# Shaping a nanobody's interface with a phosphatase-domain protein

The target is a phosphotyrosine protein phosphatase I domain-containing protein from Actinomycetes.

Target sequence: MHILFVCTGNICRSPTAERLTRAYADTHLDDPSRLTAESAGTGAVYGSAMEPTSELVLRSLGGDGRNFQARQIDPEMVAAADVILTMTRQHRTRVLNTSPRALPRTFTLREAQSLLERVPRSALSSPKDLDRRCRELVAEMGRQRATRHSARPRSDDIRDPIGADPGTYVTVGEDIAESLTAWLDVCCGLEPEQDG

Starting nanobody, numbered sequentially rather than by an antibody scheme: QVQLQESGGGLVQPGGSLRLSCAASGFTISDHAMSWVRQAPEKGLEWVSTIFKLNGYKYYKDSVKGRFTVSRDNAKNTLYLQMNSLKPEDAAQYYCARGIHGVFSGRVPDYFLRGQGTQVTVSS

Computed backbone of the complex, before any changes:
Amino acid sequence: MHILFVCTGNICRSPTAERLTRAYADTHLDDPSRLTAESAGTGAVYGSAMEPTSELVLRSLGGDGRNFQARQIDPEMVAAADVILTMTRQHRTRVLNTSPRALPRTFTLREAQSLLERVPRSALSSPKDLDRRCRELVAEMGRQRATRHSARPRSDDIRDPIGADPGTYVTVGEDIAESLTAWLDVCCGLEPEQDG
Amino acid sequence: QVQLQESGGGLVQPGGSLRLSCAASGFTISDHAMSWVRQAPEKGLEWVSTIFKLNGYKYYKDSVKGRFTVSRDNAKNTLYLQMNSLKPEDAAQYYCARGIHGVFSGRVPDYFLRGQGTQVTVSS
Repeated sequence: MHILFVCTGNICRSPTAERLTRAYADTHLDDPSRLTAESAGTGAVYGSAMEPTSELVLRSLGGDGRNFQARQIDPEMVAAADVILTMTRQHRTRVLNTSPRALPRTFTLREAQSLLERVPRSALSSPKDLDRRCRELVAEMGRQRATRHSARPRSDDIRDPIGADPGTYVTVGEDIAESLTAWLDVCCGLEPEQDG
Repeated sequence: QVQLQESGGGLVQPGGSLRLSCAASGFTISDHAMSWVRQAPEKGLEWVSTIFKLNGYKYYKDSVKGRFTVSRDNAKNTLYLQMNSLKPEDAAQYYCARGIHGVFSGRVPDYFLRGQGTQVTVSS
């Protein structure tokens, strides 16, 4: 199972999601190699490390930003990914403008999280076959997308923290972490029991 | 002046219950994920539970699942930890914290916003 995360510069938002996914796999999966991630930018700061404040926030969330290098999105990255998760609707549009066949497997991260409420877990195979289960999850998300209200278009976007105060970087990082955790828990069959 | 103040600790017998409270000031707790962490004598910080701001999802360390319940009262700007069926290994200083701490890696970071803590002692 391979995830591609997309933002603009590939130094704040999408690297955070990539490296949190790696931390999730290392901590929660018996075989971490079954869940892989990369990230790219629609206007990448090519070859750059993570933005320093975003990297600090990533570390506080349990991820590791060392040796990260920013990359421009290309069609081979899109073709290699089982699902594409973008930080905003505009990033989704940019991906689909160059890779329209990716439509069934391209979502904003917030959209992907919100669709989980409507995915019947009985439609998903055992997490022992992670690739099959995740493909089924992506297919179910696609079916449920038509019933999603578009009345909350801003709620689909994770804002760019560049140039904002450190509290904004923390909020953006936590927003990514929460939506990502919810989606990975379903994908991996690790959803906690909820009491309300 | 952002502050967190824990209370409700004390001495309890094994199998007993306590309810910890964490009053927040200077920020709105519903705008953040909130966590409980604990520290036993001569041990590192240990993640216990997190409640997400998004959808209110609750996460627990495996050893406390089914015994502990995290919650919040947004009107009182207060985080709670209901601890039932307490065991000697639950004895620790309990801290509430702003943020997601331990959900991804099980480790608590070096820096995070937390209170001074409240002591929970479990003795027969």

All structures and outcomes here are computed predictions, unverified by measurement.

## CDR3 position 100 and CDR2 position 58

Q: The first candidate combines N55H, I100N and P109Q. The binder's Asn55 grazes target Gln113, Ile100 rests against target Leu61 and Glu174, and Pro109 meets target Ser60. What would you expect these swaps to do to binding, if anything?

A: Probably weaken it, so the starting design remains the baseline. His55 skims target Gln113 and Glu117, and Gln109 still meets Ser60, but Asn100 finds no steady partner. Binder Lys58 also loses its backbone hydrogen bond to target Gln194. Lost hydrophobic packing at position 100 is one plausible cause.

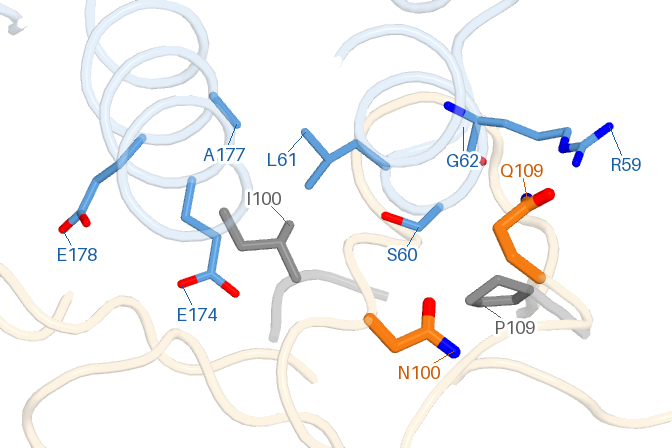
I100N and P109Q near target Ser60, Leu61 and Glu174, with old side chains gray, new ones orange and target residues blue. Dashes in these pictures mark polar contacts in a single prediction; a bond that most other predictions lack is treated as absent in the text.

Q: I100F alone places an aromatic ring where isoleucine meets target Leu61 and Glu174. Does it weaken the interaction?

A: Yes, it weakens the predicted interaction. Phe100 only brushes target Ser60 and Glu174, and binder Leu54 loses its packing against target Gln113. Shape seems to matter here as well as hydrophobicity.

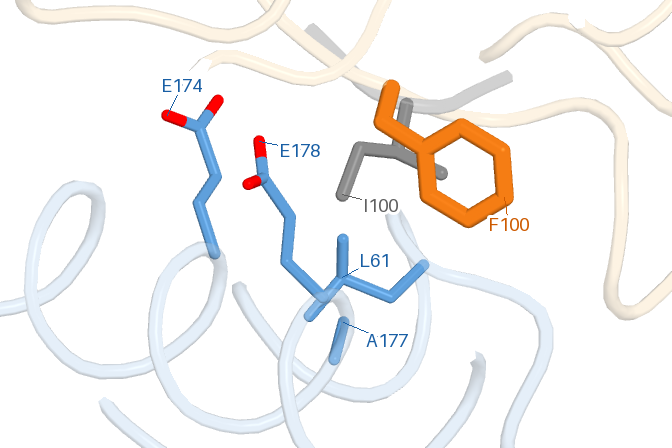
I100F beside target Leu61, Glu174, Ala177 and Glu178.

Q: Binder Lys58 makes a salt bridge with target Asp195 and a backbone hydrogen bond to Gln194. What verdict describes the predicted binding consequence of K58H?

A: Decline, and a steep one. The candidate cannot be placed reliably on the target. Histidine, shorter and mostly uncharged, probably substitutes poorly for lysine beside this acidic loop.

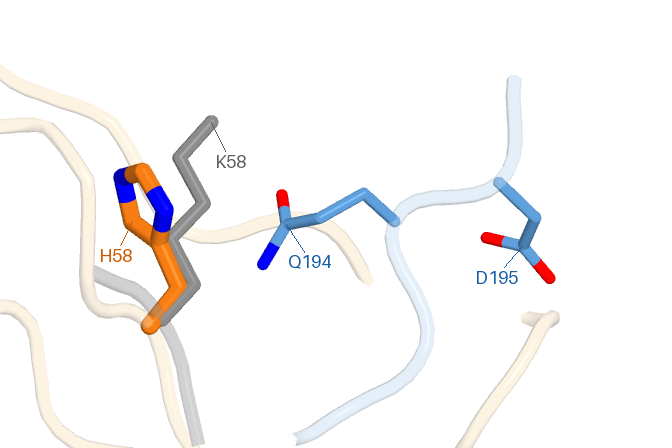
K58H beside target Gln194 and Asp195.

## CDR3 positions 101 to 109, with CDR2

Q: Binder Phe104 lies against target Leu20, Tyr24 and Ala177, with a backbone hydrogen bond to Thr27. Binder Ser105 and Pro109 touch target Gly62 and Ser60, respectively. In what direction, if any, would F104I, S105T and P109Y move binding?

A: Upward, by prediction, making this the baseline. Ile104 nestles against target Leu20, Ala23 and Tyr24 and makes a backbone hydrogen bond to His28, while binder Val103 loses its own. Thr105 keeps target Gly62, Tyr109 covers target Arg59 and Ser60, and binder Ile100 gains target Ala177. Isoleucine may fit the hydrophobic helix face better, but no swap can be credited alone.

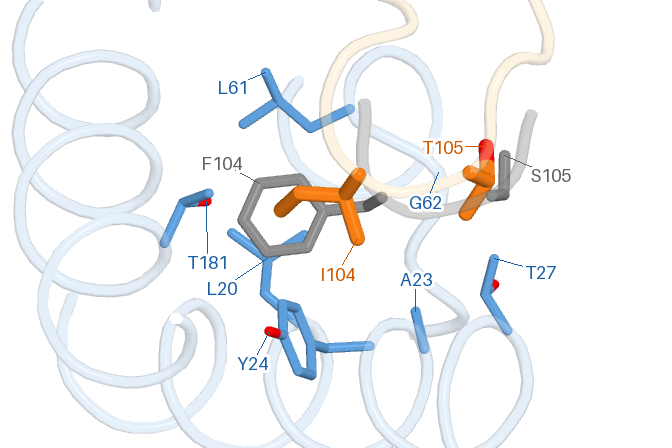
F104I and S105T near target Leu20, Ala23, Tyr24 and Gly62.

Q: Binder Leu54 meets target Glu178 through packing and a backbone hydrogen bond, Val103 grazes target Thr181, and Tyr109 covers target Arg59 and Ser60. Does combining L54V, V103Y and Y109K improve binding, or is it a liability?

A: It's a large predicted liability. Val54 keeps both contacts and adds target Gln113, while Tyr103 presses on target Thr181 and hydrogen-bonds to Asp185. However, binder Tyr59 loses Thr181, and Lys109 scarcely reaches target Arg59. Competition between the tyrosines, or repulsion between positive charges, may outweigh the gains.

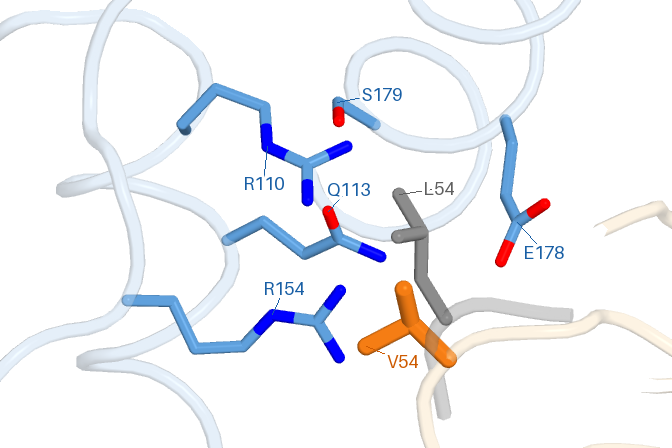
L54V near target Arg110, Gln113 and Glu178.

Q: Binder Asn55 skims target Gln113, Glu178 and Ala182. Binder His101 lies against target Ser60 and Leu61, hydrogen-bonding to Ser60's backbone, and Tyr109 covers target Arg59 and Ser60. Does a candidate with N55F, H101Y and Y109E lose affinity?

A: Yes, predicted affinity is lost. Phe55 settles against target Gln113, Ser114 and Glu117, and binder Tyr57 and Tyr59 add packing against target Ala182 and Asp185, respectively. Yet Tyr101 and Glu109 retain only packing against Ser60. The grouped swaps leave the cause unclear.

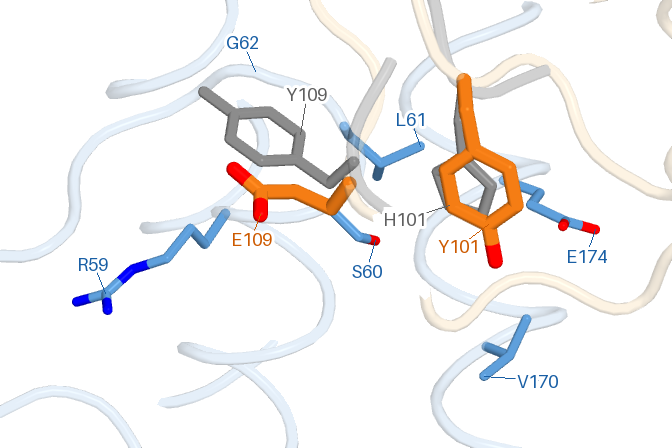
H101Y and Y109E near target Arg59, Ser60 and Leu61.

## The Glu178 helix and the target's tail

Q: Binder Phe52 leans on target Glu178 and Thr181. What would you expect F52M to do to binding strength?

A: Probably strengthen it, and the swap joins the baseline. Met52 packs only against Glu178, but binder Asn55 gains a backbone hydrogen bond to that residue, and Tyr57 gains target Pro192. A flexible, unbranched side chain may let CDR2 settle more comfortably.

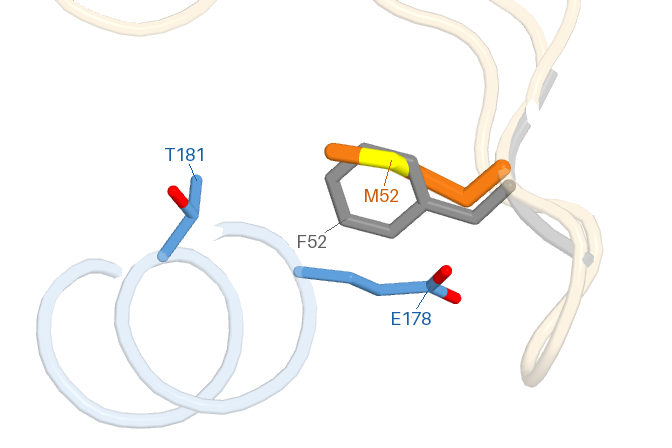
F52M beside target Glu178 and Thr181.

Q: Binder Gly56 makes only glancing contact with target Gln194. Does G56Q weaken the interaction?

A: No, the modelled interaction is essentially unaffected, and the baseline keeps glycine. Gln56 touches Gln194 just as lightly, suggesting that its side chain adds little.

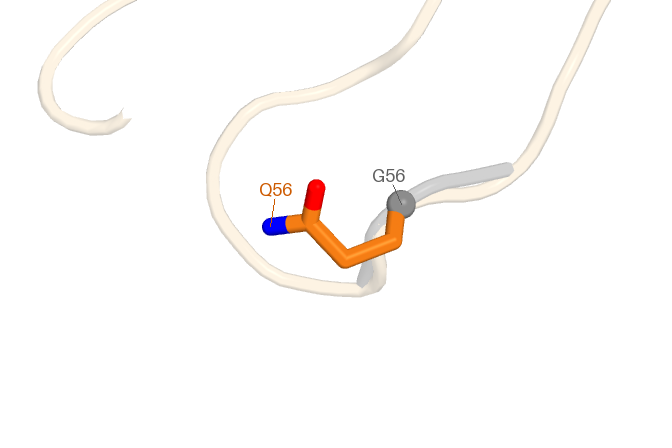
G56Q, with no target residue close enough to draw.

Q: Binder Lys53 forms a salt bridge with target Asp175 and a backbone hydrogen bond to Glu178. Binder Tyr57 rests on target Pro192 and Gln194, and Thr105 on target Gly62. What is the predicted binding consequence of K53N, Y57L and T105H?

A: Decline. The drop is large, and no dependable bound arrangement emerges. Removing the salt bridge could contribute, though either other swap might too.

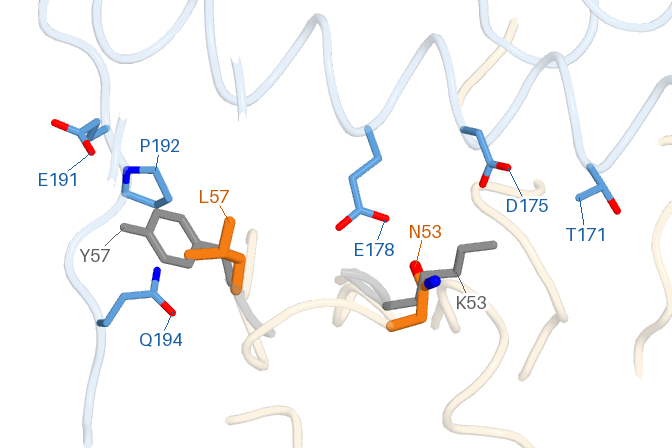
K53N and Y57L laid onto the baseline's pose, near target Asp175, Glu178, Pro192 and Gln194.

Q: Binder Ile100 now sits against target Glu174, Ala177 and Glu178. In what direction, if any, would I100Y move binding?

A: Downward, in the prediction. Tyr100 contacts target Leu61, Glu174 and Ala177, adding a backbone hydrogen bond to Glu174 and a hydrogen bond to Thr181. These contacts do not explain the decline, although both aromatic swaps suggest that a ring fits less well than isoleucine.

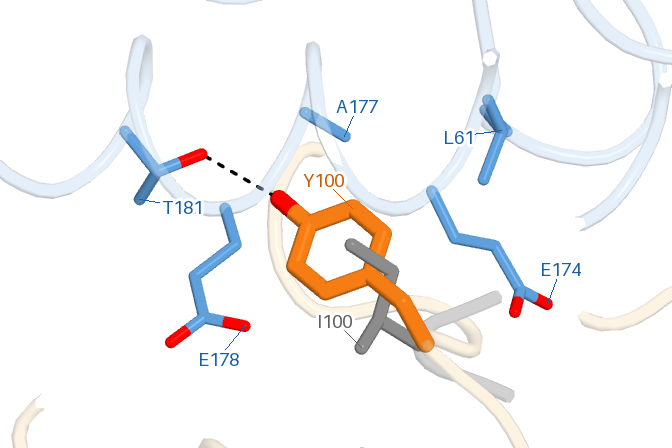
I100Y among target Leu61, Glu174, Ala177 and Thr181.

Q: Binder Met52 rests on target Glu178. Does M52L improve binding, or is it a liability?

A: It's a predicted liability. Leu52 still meets Glu178, but binder Asn55 loses its backbone hydrogen bond there. Branched leucine may adapt to this surface less readily than methionine.

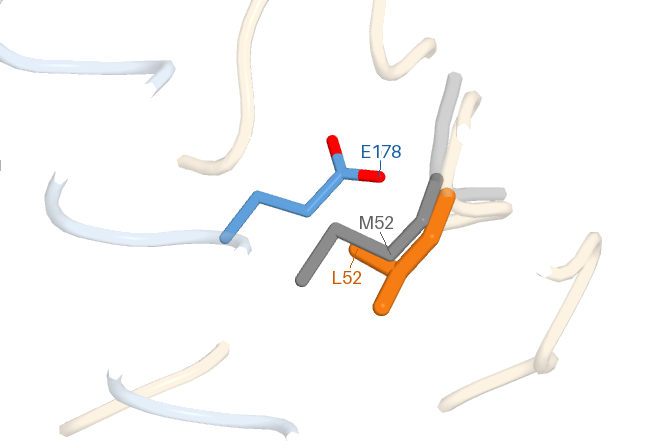
M52L beside target Glu178.

## The Ser60 patch and the CDR2 contacts

Q: Binder His101 lies against target Ser60 and Leu61, hydrogen-bonding to Ser60's backbone and side chain. Does the H101N candidate lose affinity?

A: No, it gains predicted affinity and becomes the baseline. Asn101 keeps only the packing against Ser60, while binder Phe112 gains target Val170. The smaller residue may allow better packing nearby, offsetting the lost hydrogen bonds.

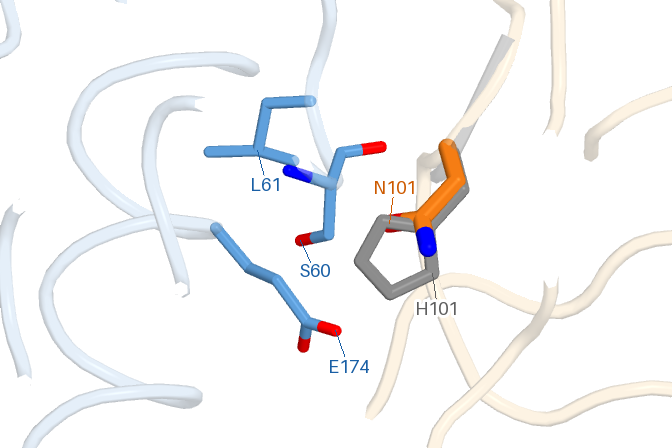
H101N near target Ser60, Leu61 and Glu174.

Q: With Asn101 in the binder, Met52 still rests on target Glu178. What would you expect M52L to do to binding now?

A: Probably weaken it again. Leu52 keeps the contact, and nothing is lost elsewhere, so the contacts offer no explanation. The Asn55 bond lost earlier is therefore unlikely to be the whole story.

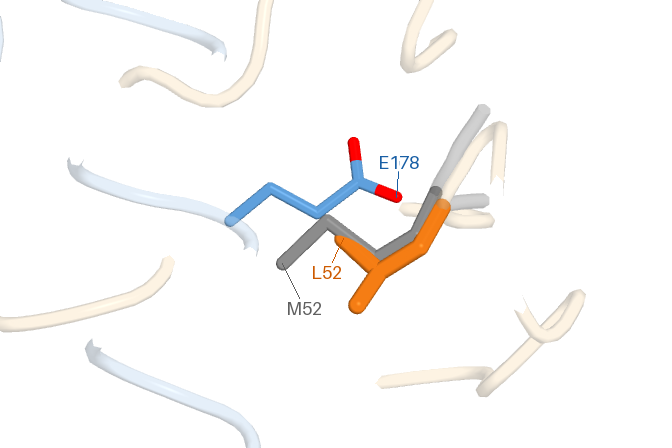
M52L next to target Glu178.

Q: Binder Lys58 makes a backbone hydrogen bond to target Gln194, Arg98 grazes target Glu174, and Asn101 meets target Ser60. Do K58L, R98K and N101S together weaken the interaction?

A: Yes, they weaken the computed interaction. Leu58 loses the bond and merely brushes target Pro192, Lys98 still grazes Glu174, and Ser101 hydrogen-bonds to Ser60's backbone. Binder Ile100 trades target Glu178 for Leu61. The K58H result makes losing Lys58 a suspect, but its effect is not isolated here.

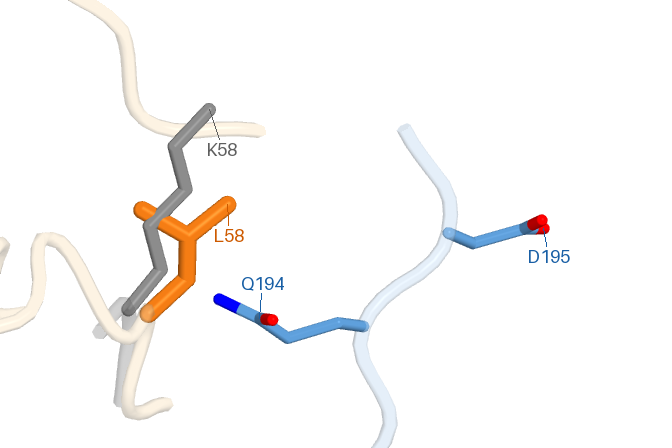
K58L beside target Gln194 and Asp195.

Q: Binder Met52 leans on target Glu178, to which binder Lys53 and Asn55 make backbone hydrogen bonds. Lys53 also pairs with target Asp175. What verdict describes the predicted binding consequence of M52W, K53Y and N55P?

A: Decline, by a wide margin, with no trustworthy placement on the target. Added bulk, lost charge and proline's rigid backbone could each disturb CDR2.

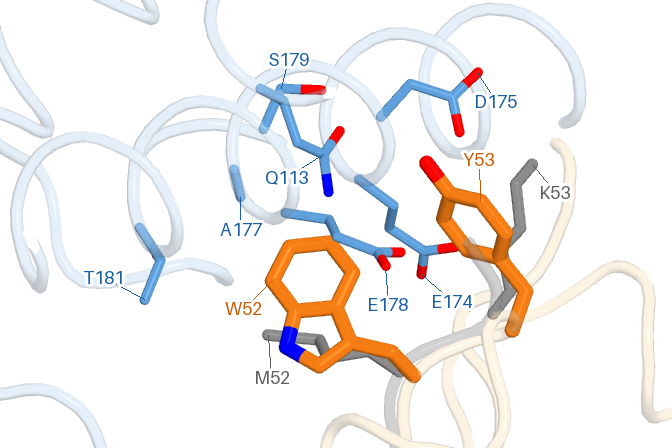
M52W and K53Y laid onto the baseline's pose, near target Asp175, Glu178 and Thr181.

## The whole interface

The best design carries F52M, H101N, F104I, S105T and P109Y, and is predicted to bind far better than the start.

Final sequence: QVQLQESGGGLVQPGGSLRLSCAASGFTISDHAMSWVRQAPEKGLEWVSTIMKLNGYKYYKDSVKGRFTVSRDNAKNTLYLQMNSLKPEDAAQYYCARGINGVITGRVYDYFLRGQGTQVTVSS

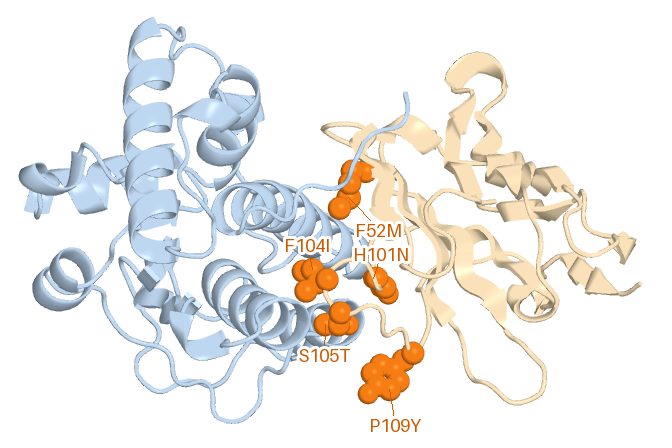
The final complex, with the target pale blue, the binder pale orange and changed side chains as orange spheres.

In CDR2, the predictions favor flexible methionine at 52 over phenylalanine or leucine, with backbone hydrogen bonds linking positions 53 to 55 to target Glu178. They support keeping Lys53 opposite target Asp175 and Lys58 beside target Gln194, although Lys58's original salt bridge does not persist. Binder Tyr57 and Tyr59 supply aromatic packing around target Pro192, and Tyr59 hydrogen-bonds to target Asp185.

In CDR3, they favor compact, hydrophobic Ile100 against the target's Glu178 helix and small, polar Asn101 by target Ser60, with Phe112 reaching target Val170. Aliphatic Ile104 near target Leu20 and Tyr24 is favored as a group with Thr105 and Tyr109, though Tyr109 is not among the final design's main contacts.

The predictions argue against aromatic rings at 100, leucine at 52 and histidine at 58. More tentatively, since those swaps come in groups, they discourage replacing Lys53 or putting a charge at 109.